The target was the YhcG N-terminal domain-containing protein from Pseudomonadota.

Target sequence: MTTPLIPQSDFNEITQLIHAARQRAVQAVNTGLIELYWQVGQFISRKIEQAEWGNGVVAQLAEHLARTQPGLRGFTRPNLFRMRQFYEGRIQL

Starting minibinder sequence: SLSAEERLEETLYEIHLDAAGDDSEEARRYARRSLRRRFPGYSEEEAEEAEEEEDDSEEGRRRRRSFRQLRREARAFLRRKRREAAAAQ

A model of the two together, with the target as the first chain:
């Protein structure tokens, strides 16, 4: 029960609207990022399998992204290889 | 050992931790324990150790919520990819 001086049930209702909106936003971002990692992994996998990319190109890509995309995180050399592994693991599905 | 889907989920989570800047060993250990809990052969000793190491802080609780959310989306994504592969046969 709220008191006449503190409408806490109203505050809780607004709080739940905020939480629901944040949850939807997080879910949308997660879905988009998973799709992106898969697509980047697919791209890298195909370039290497088709011998279009040799040794060191993935490292060059990581350096290029770090230089040209300020604030972009998660596209380090190790993570780009993890994205490749993520896509290539599809064979086991 | 991990199933193919569990290996993919673990790889995805490690990608996401690096991207989010939360690459602590504790966060990675929690993810691995959570994924392995459903695997046949998961020992009760490993389960007890994981429970004892659980971070009860607000940061730890937030990390667990974030992991569970990501895991739901990852599973939905992988189910879609499996259906797409089956339809292409």
């Amino acid at each position: 029960m709220t008191t006449p001086l503190i409408p806490q049930s109203d505050f809780n209702e607004i709080t739940q609207l905020i939480h629901a909106a944040r949850q939807r936003a997080v879910q949308a971002v997660n879905t988009g990022l998973i799709e992106l990692y898969w697509q980047v992994g697919q791209f890298i996998s195909r370039k290497i399998e088709q011998a279009e990319w040799g040794n060191g190109v993935v490292a060059q890509l990581a350096e290029h992204l770090a230089r040209t995309q300020p604030g972009l995180r998660g596209f380090t050399r190790p993570n780009l290889f993890r994205m490749r592994q993520f896509y290539e693991g599809r064979i086991q599905l | 050992s991990l199933s193919a889907e569990e290996r993919l989920e673990e790889t995805l989570y490690e990608i996401h931790l690096d991207a989010a800047g939360d690459d602590s060993e504790e966060a990675r250990r929690y993810a691995r324990r959570s994924l392995r809990r459903r695997f046949p052969g998961y020992s009760e000793e490993e389960a007890e150790e994981a429970e004892e190491e659980e971070d009860d802080s607000e940061e730890g609780r937030r990390r667990r919520r974030s992991f569970r959310q990501l895991r739901r989306e990852a599973r939905a994504f992988l189910r879609r990819k499996r259906r797409e592969a089956a339809a292409a046969q």

All structures and effects on binding were estimated by modeling, and none was tested experimentally.

The first mutant combined L8S, D18M and L78I, and its predicted affinity fell far below that of the starting design. In the original binder, L8 on helix 1 had rested against the target's F86, G89 and L93, while D18 had hydrogen-bonded to the target's T76 and N79. L78, on helix 4, had only grazed the target. Serine offers little nonpolar surface and methionine lacks aspartate's carboxylate, so either could have been costly, but the mutant could not be placed reliably on the target. The starting design remained the template for the next mutant.

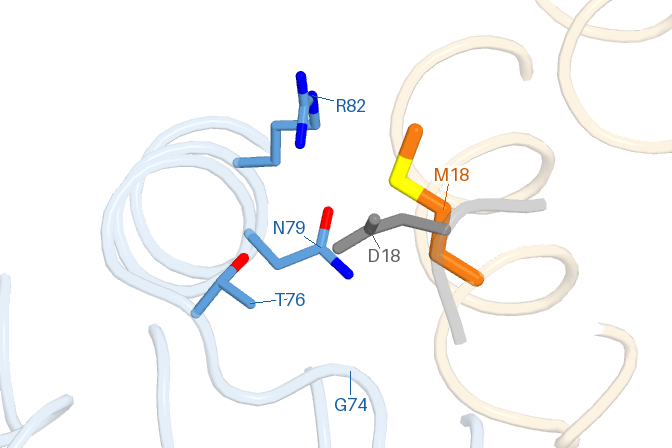
D18M is shown near target G74, T76, N79 and R82, with the old side chain in gray, the new one in orange and target residues in blue. These views use one predicted model apiece and draw its polar contacts as dashes; the text goes by what most predictions agree on, which may be fewer bonds.

Introduced together into helix 1, L8R and E9L improved the predicted affinity. R8 kept leucine's contacts with the target's F86 and G89, reached W38, and hydrogen-bonded to the backbone of F86 and Y87. Arginine can lay its long stem against aromatic rings while its tip donates hydrogen bonds to carbonyls, which probably suited this site at the end of a target helix. The neighboring binder residue R7 also gained a hydrogen bond to the target's G89 backbone and a contact with I91, although binder A4 lost target Q92 and binder F77 lost target F86. Position 9 made no lasting contact before or after, so L8R was the likelier cause, though it was not tested alone. This mutant became the template.

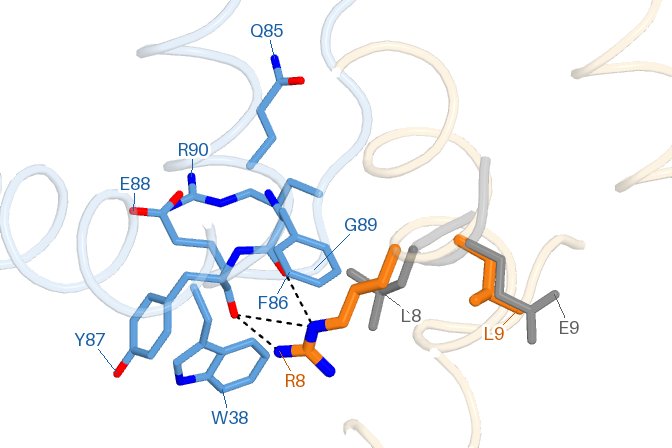
L8R and E9L are shown with target W38, F86, Y87 and G89.

The R7Y, G21E, E73R form of the binder was predicted to grip the target less tightly. Y7 exchanged the hydrogen bond to the target's G89 backbone for one to Q85, and lay against Q85, G89, R90 and I91. E21, in a binder loop, formed a salt bridge with the target's R73. On helix 4, the new arginine still touched target Q27 but gave up glutamate's hydrogen bond to it and the contact with N30. Elsewhere, binder R80 paired with target E35, while binder Q69 left target V26. With gains as well as losses, the contacts did not clearly explain the decline. The template was kept.

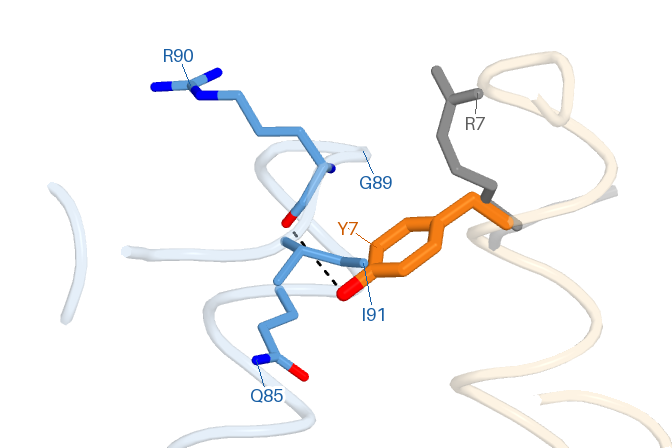
R7Y is shown with target Q85, G89, R90 and I91.

With R7M, R8I and F77L, the modeled interaction was much poorer than the template's, and no dependable binding arrangement emerged. Neither methionine nor isoleucine could supply the side-chain hydrogen bonds that the binder's arginines had made to the target backbone. On helix 4, leucine offered less surface than F77, which had lain against the target's I34, E35 and W38. Any of these losses might have contributed, and none of the replacements was retained.

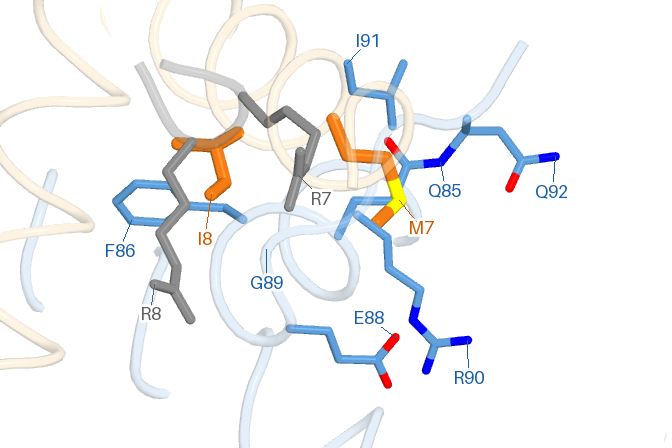
R8I and R7M are shown near target F86, G89 and I91, with the mutant laid onto the template's pose.

The sequence containing D18Y, L70F and E73R was predicted to bind far more loosely. It too lacked a reliable pose, so only the template's contacts could guide interpretation. Tyrosine put a large ring where the binder's D18 had bonded to target T76 and N79. Phenylalanine enlarged a helix 4 side chain already fitted against target N30 and I34, and arginine reversed the charge beside target Q27. Crowding and lost hydrogen bonds were both plausible, and the template stood.

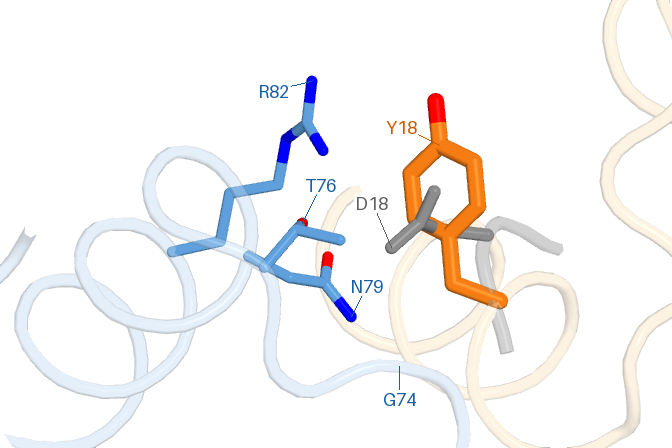
D18Y is shown near target G74, T76, N79 and R82.

Compared with the template, the R7W, D18T, R36L mutant ranked lower for predicted binding. W7 still touched the target's I91 but lost the hydrogen bond to the G89 backbone. T18 likewise stayed against target N79 without aspartate's hydrogen bonds to T76 and N79. Position 36, on helix 2, had no steady contact in either form. The result suggested that touching these sites did not make up for lost polar interactions, and the mutant was set aside.

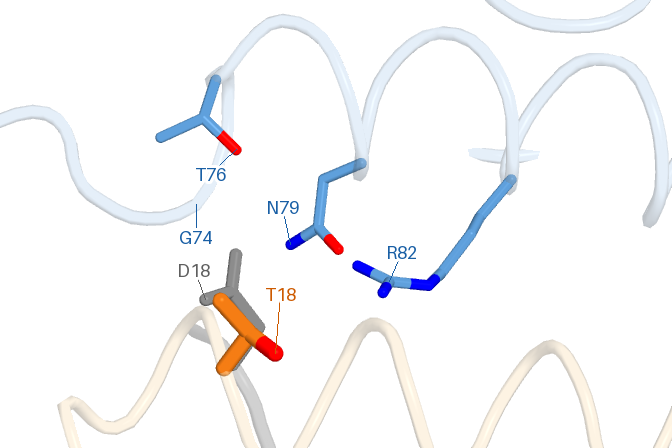
D18T is shown with target G74, T76, N79 and R82.

For L2F, R8A and R28Y, predicted affinity dropped sharply. A8 touched only the target's F86, losing W38, G89 and the backbone hydrogen bonds, and the binder's R7 also came away from target G89 and I91. Position 2 stayed clear of the target. Y28 removed a positive charge on helix 2 near the target's R82, which might have been expected to help, and binder H16 and L78 gained contacts with target Y37 and F86, respectively. The lost network around R8 probably outweighed these gains. The template was unchanged.

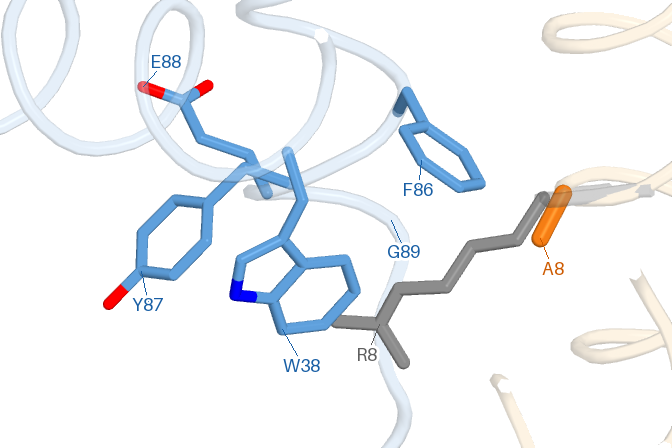
R8A is shown with target W38, F86, Y87 and G89.

Placed together in helix 4, Q69S and E73A left the predicted affinity about the same. Q69 had hydrogen-bonded to the backbone of target Q23 and rested on V26, whereas serine only brushed that surface. A73 kept the contact with target N30 but lost both the packing and the hydrogen bond at Q27. Since both side chains could be shortened with little effect, these polar contacts seemed to contribute little overall. Neither replacement was carried forward.

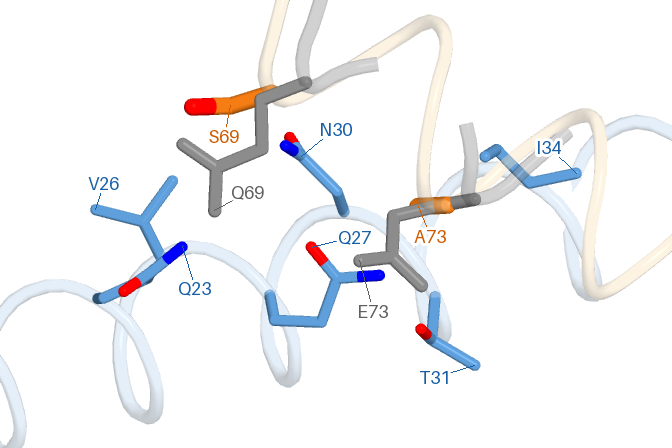
E73A and Q69S are shown with target Q23, V26, Q27 and N30.

The D18E, R71Y, L78F form was predicted to hold the target more tightly. Longer than aspartate by one methylene group, E18 kept the hydrogen bond to the target's T76, packed against T76 and N79, and formed a salt bridge with R82, although the hydrogen bond to N79 was lost. On helix 4, F78 lay against target F86, where leucine had touched W38. Position 71 made no steady contact in either form. The added charge pair offered a reasonable explanation, but its share could not be separated from the others. This mutant became the template, with all three replacements.

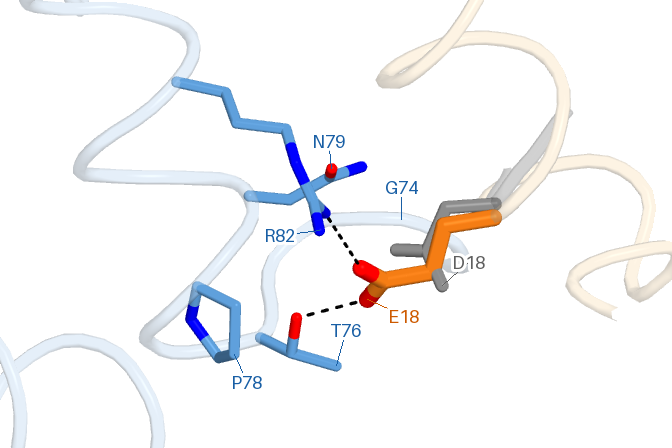
D18E is shown with target T76, N79 and R82.

With T11I and A31M, the modeled interaction was weaker than the new template's. I11, on helix 1, preserved threonine's contacts with the target's R82 and F86 and added Q85. Position 31, on helix 2, stayed away from the target. The contacts did not account for the decline, and the template was kept.

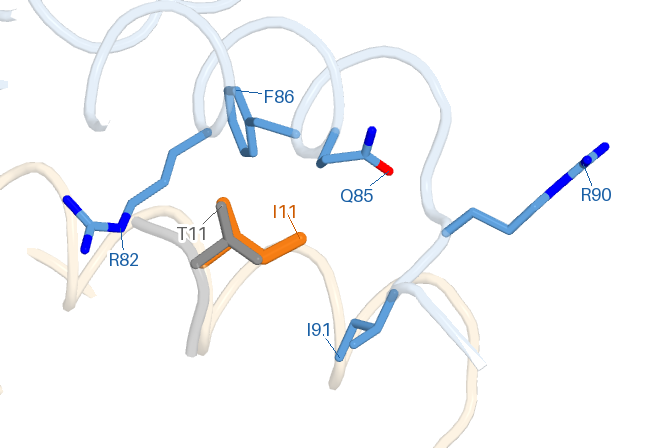
T11I is shown with target R82, Q85 and F86.

The sequence containing G21D and F78I was predicted to bind with about the same strength. D21, like glycine, only skimmed the target's R73, and I78 took over the contact with target F86. The binder's F77 also reached F86, while its E14 lost a salt bridge with target R82. An aromatic ring therefore appeared dispensable at position 78, which also made L78I a less likely cause of the first mutant's decline. The template was not replaced.

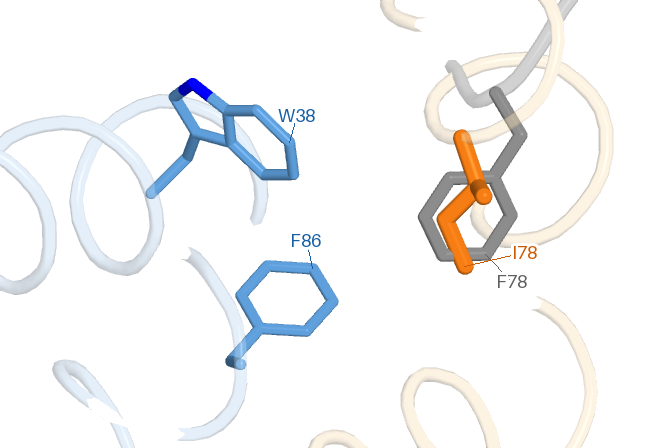
F78I is shown with target W38 and F86.

Set against the template, the A19N, G21L, E73D mutant ranked far lower for predicted binding. The backbone of A19, on helix 1, had hydrogen-bonded to the target's R73; N19 lost that link and bonded to Y37 instead. L21 made no steady contact, while D73 stayed against target Q27 and N30 and added a hydrogen bond to N30. Binder I15 gained target F86, but the salt bridge between binder E14 and target R82 disappeared. A disturbed fit along helix 1 may have been responsible, and the mutant was dropped.

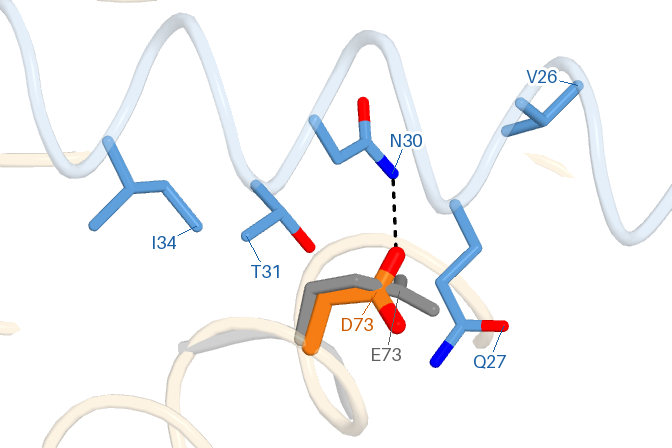
E73D is shown with target Q27, N30, T31 and I34.

For E18Y, A19R and E73M, predicted affinity was greatly reduced. Y18 lay against the target's R82 but lacked the salt bridge and the hydrogen bond to T76. R19 kept the backbone bond to target R73 and added G74, while M73 extended its packing to target T31. The binder's R7, Q69 and L70 lost contact with target I91, V26 and I34, respectively. Removing the carboxylate at position 18 had again accompanied a decline, here with loosening along both contacting helices. The template stayed.

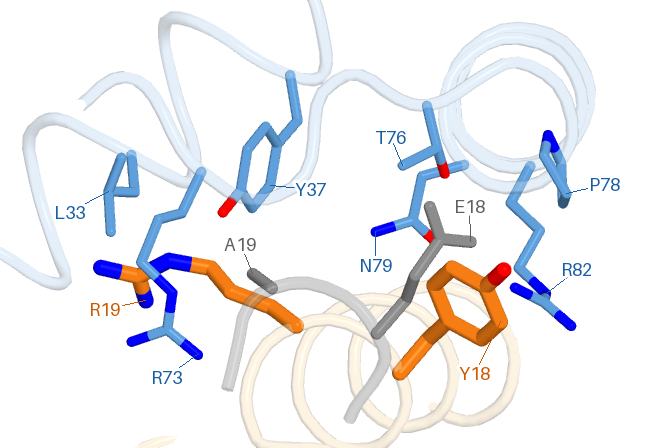
E18Y and A19R are shown with target R73, T76, N79 and R82.

Introduced together, R8T, E73N and F77W severely compromised the predicted affinity. T8, like alanine before it, touched only the target's F86 and made none of arginine's backbone hydrogen bonds. N73 barely reached the target. W77 kept phenylalanine's contacts and added target F86 and a hydrogen bond to E35. Binder F78 gained target R90, but binder R7, Q69 and L70 lost target I91, V26 and N30, respectively. The loss of R8 was a plausible cause, although the bulkier tryptophan might also have shifted helix 4. The mutant was not kept.

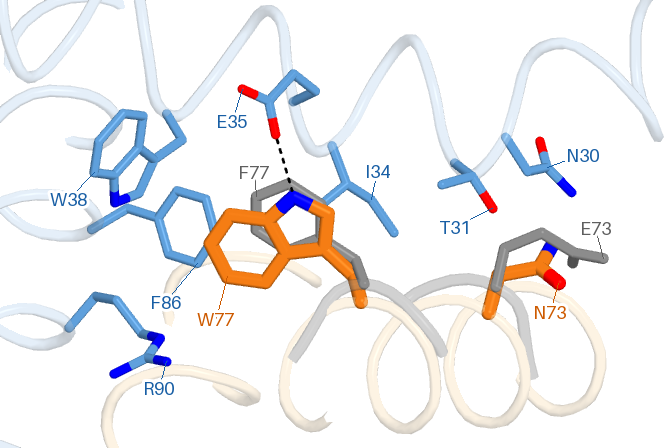
F77W and E73N are shown with target N30, I34, E35, W38 and F86.

The E14P, E18I, F78T form was predicted to grip much less tightly, and its position on the target was uncertain. It removed both glutamates that had paired with the target's R82 and put proline, which lacks a backbone NH, within helix 1. Threonine also offered less nonpolar surface than F78 had presented to target F86. Lost charge pairing and a distorted helix were both reasonable suspects, and the template was retained.

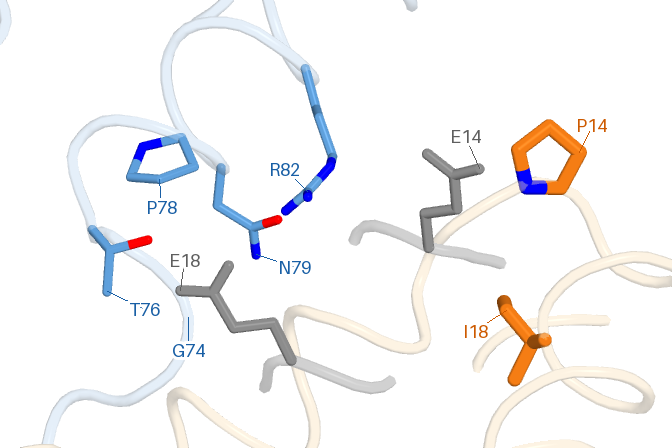
E18I and E14P are shown near target T76, N79 and R82, with the mutant laid onto the template's pose.

With R7K and E18R, the modeled interaction was poorer than the template's. K7 touched the target's I91, just as R7 did in this template. R18 still contacted target N79, but lost the hydrogen bond to T76 and placed a positive charge beside R82. Exchanging attraction for repulsion was the most likely reason for the decline. Neither replacement was adopted.

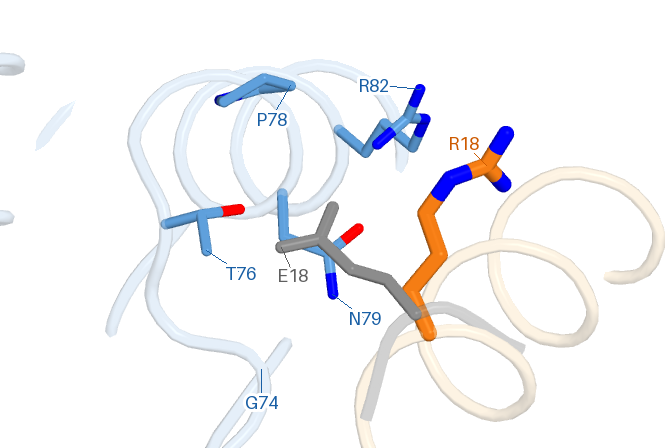
E18R is shown with target T76, N79 and R82.

The sequence containing L12I, R28E and F77N was predicted to bind far more weakly, with no trustworthy pose. L12, on helix 1, had nestled against the target's I34, Y37 and F86, and isoleucine's branch near the backbone may have fitted less well. Asparagine removed the ring that had covered target I34 and W38. Any benefit from E28's negative charge near target R82 was not apparent, and the template remained.

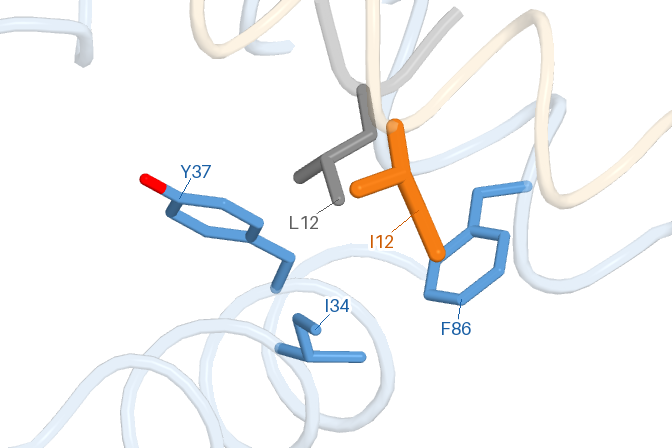
L12I is shown with target I34, Y37 and F86.

Relative to the template, the T11Q, E73N, F77R mutant ranked much lower for predicted binding and could not be positioned with confidence. Glutamine lengthened a compact side chain that had sat against the target's R82 and F86, and asparagine shortened the one beside Q27 and N30. Arginine brought a charge to the largely nonpolar site of the binder's F77. Every replacement of F77 had accompanied a large decline, which suggested that it mattered, although none was tested alone. The template was kept.

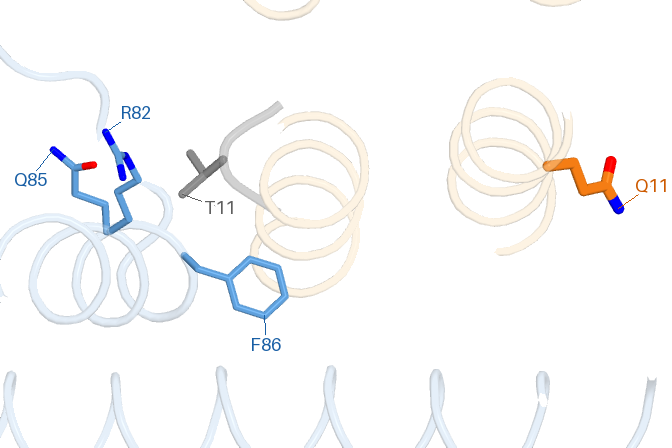
T11Q is shown near target R82, Q85 and F86, with the mutant laid onto the template's pose.

The best design overall carried L8R, E9L, D18E, R71Y and L78F. Its interface was modeled with confidence, and it was predicted to bind far better than the starting design.

Final sequence: SLSAEERRLETLYEIHLEAAGDDSEEARRYARRSLRRRFPGYSEEEAEEAEEEEDDSEEGRRRRRSFRQLYREARAFFRRKRREAAAAQ

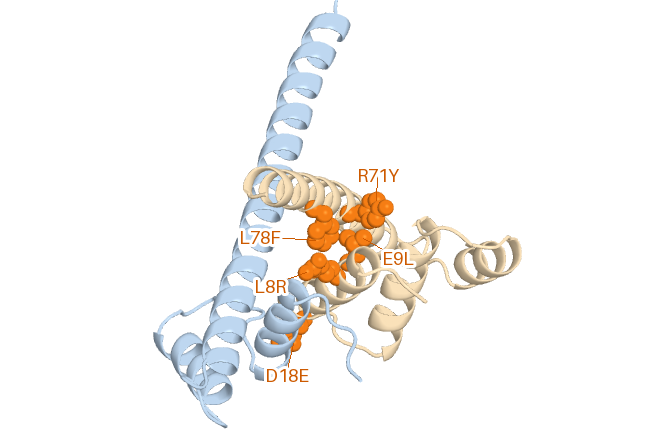
The final complex is shown with the target in pale blue, the binder in pale orange and the side chains that differ from the start as orange spheres.

The predictions favored a binder whose helices 1 and 4 covered the target's I34, Y37, W38, M83 and F86 with nonpolar side chains. The binder's L12, I15, L70 and F77 supplied much of this packing, with a compact T11 alongside and either phenylalanine or isoleucine at position 78. Polar interactions flanked that core. Arginine was favored at binder position 8, where it reached the backbone of target F86 and Y87, with R7 beside it against target I91. Glutamates at binder positions 14 and 18 paired with target R82, and E18 also bonded to target T76, while A19 made a backbone link to target R73. Binder positions 69 and 73 tolerated serine and alanine.

Because the replacements came in groups, these preferences remained inferences. The predictions argued against short side chains at position 8, loss or reversal of the negative charge at 18, proline within helix 1, and replacement of F77. They also gave no reason to pursue extra contacts for their own sake, since several mutants gained them and were still predicted to bind less well.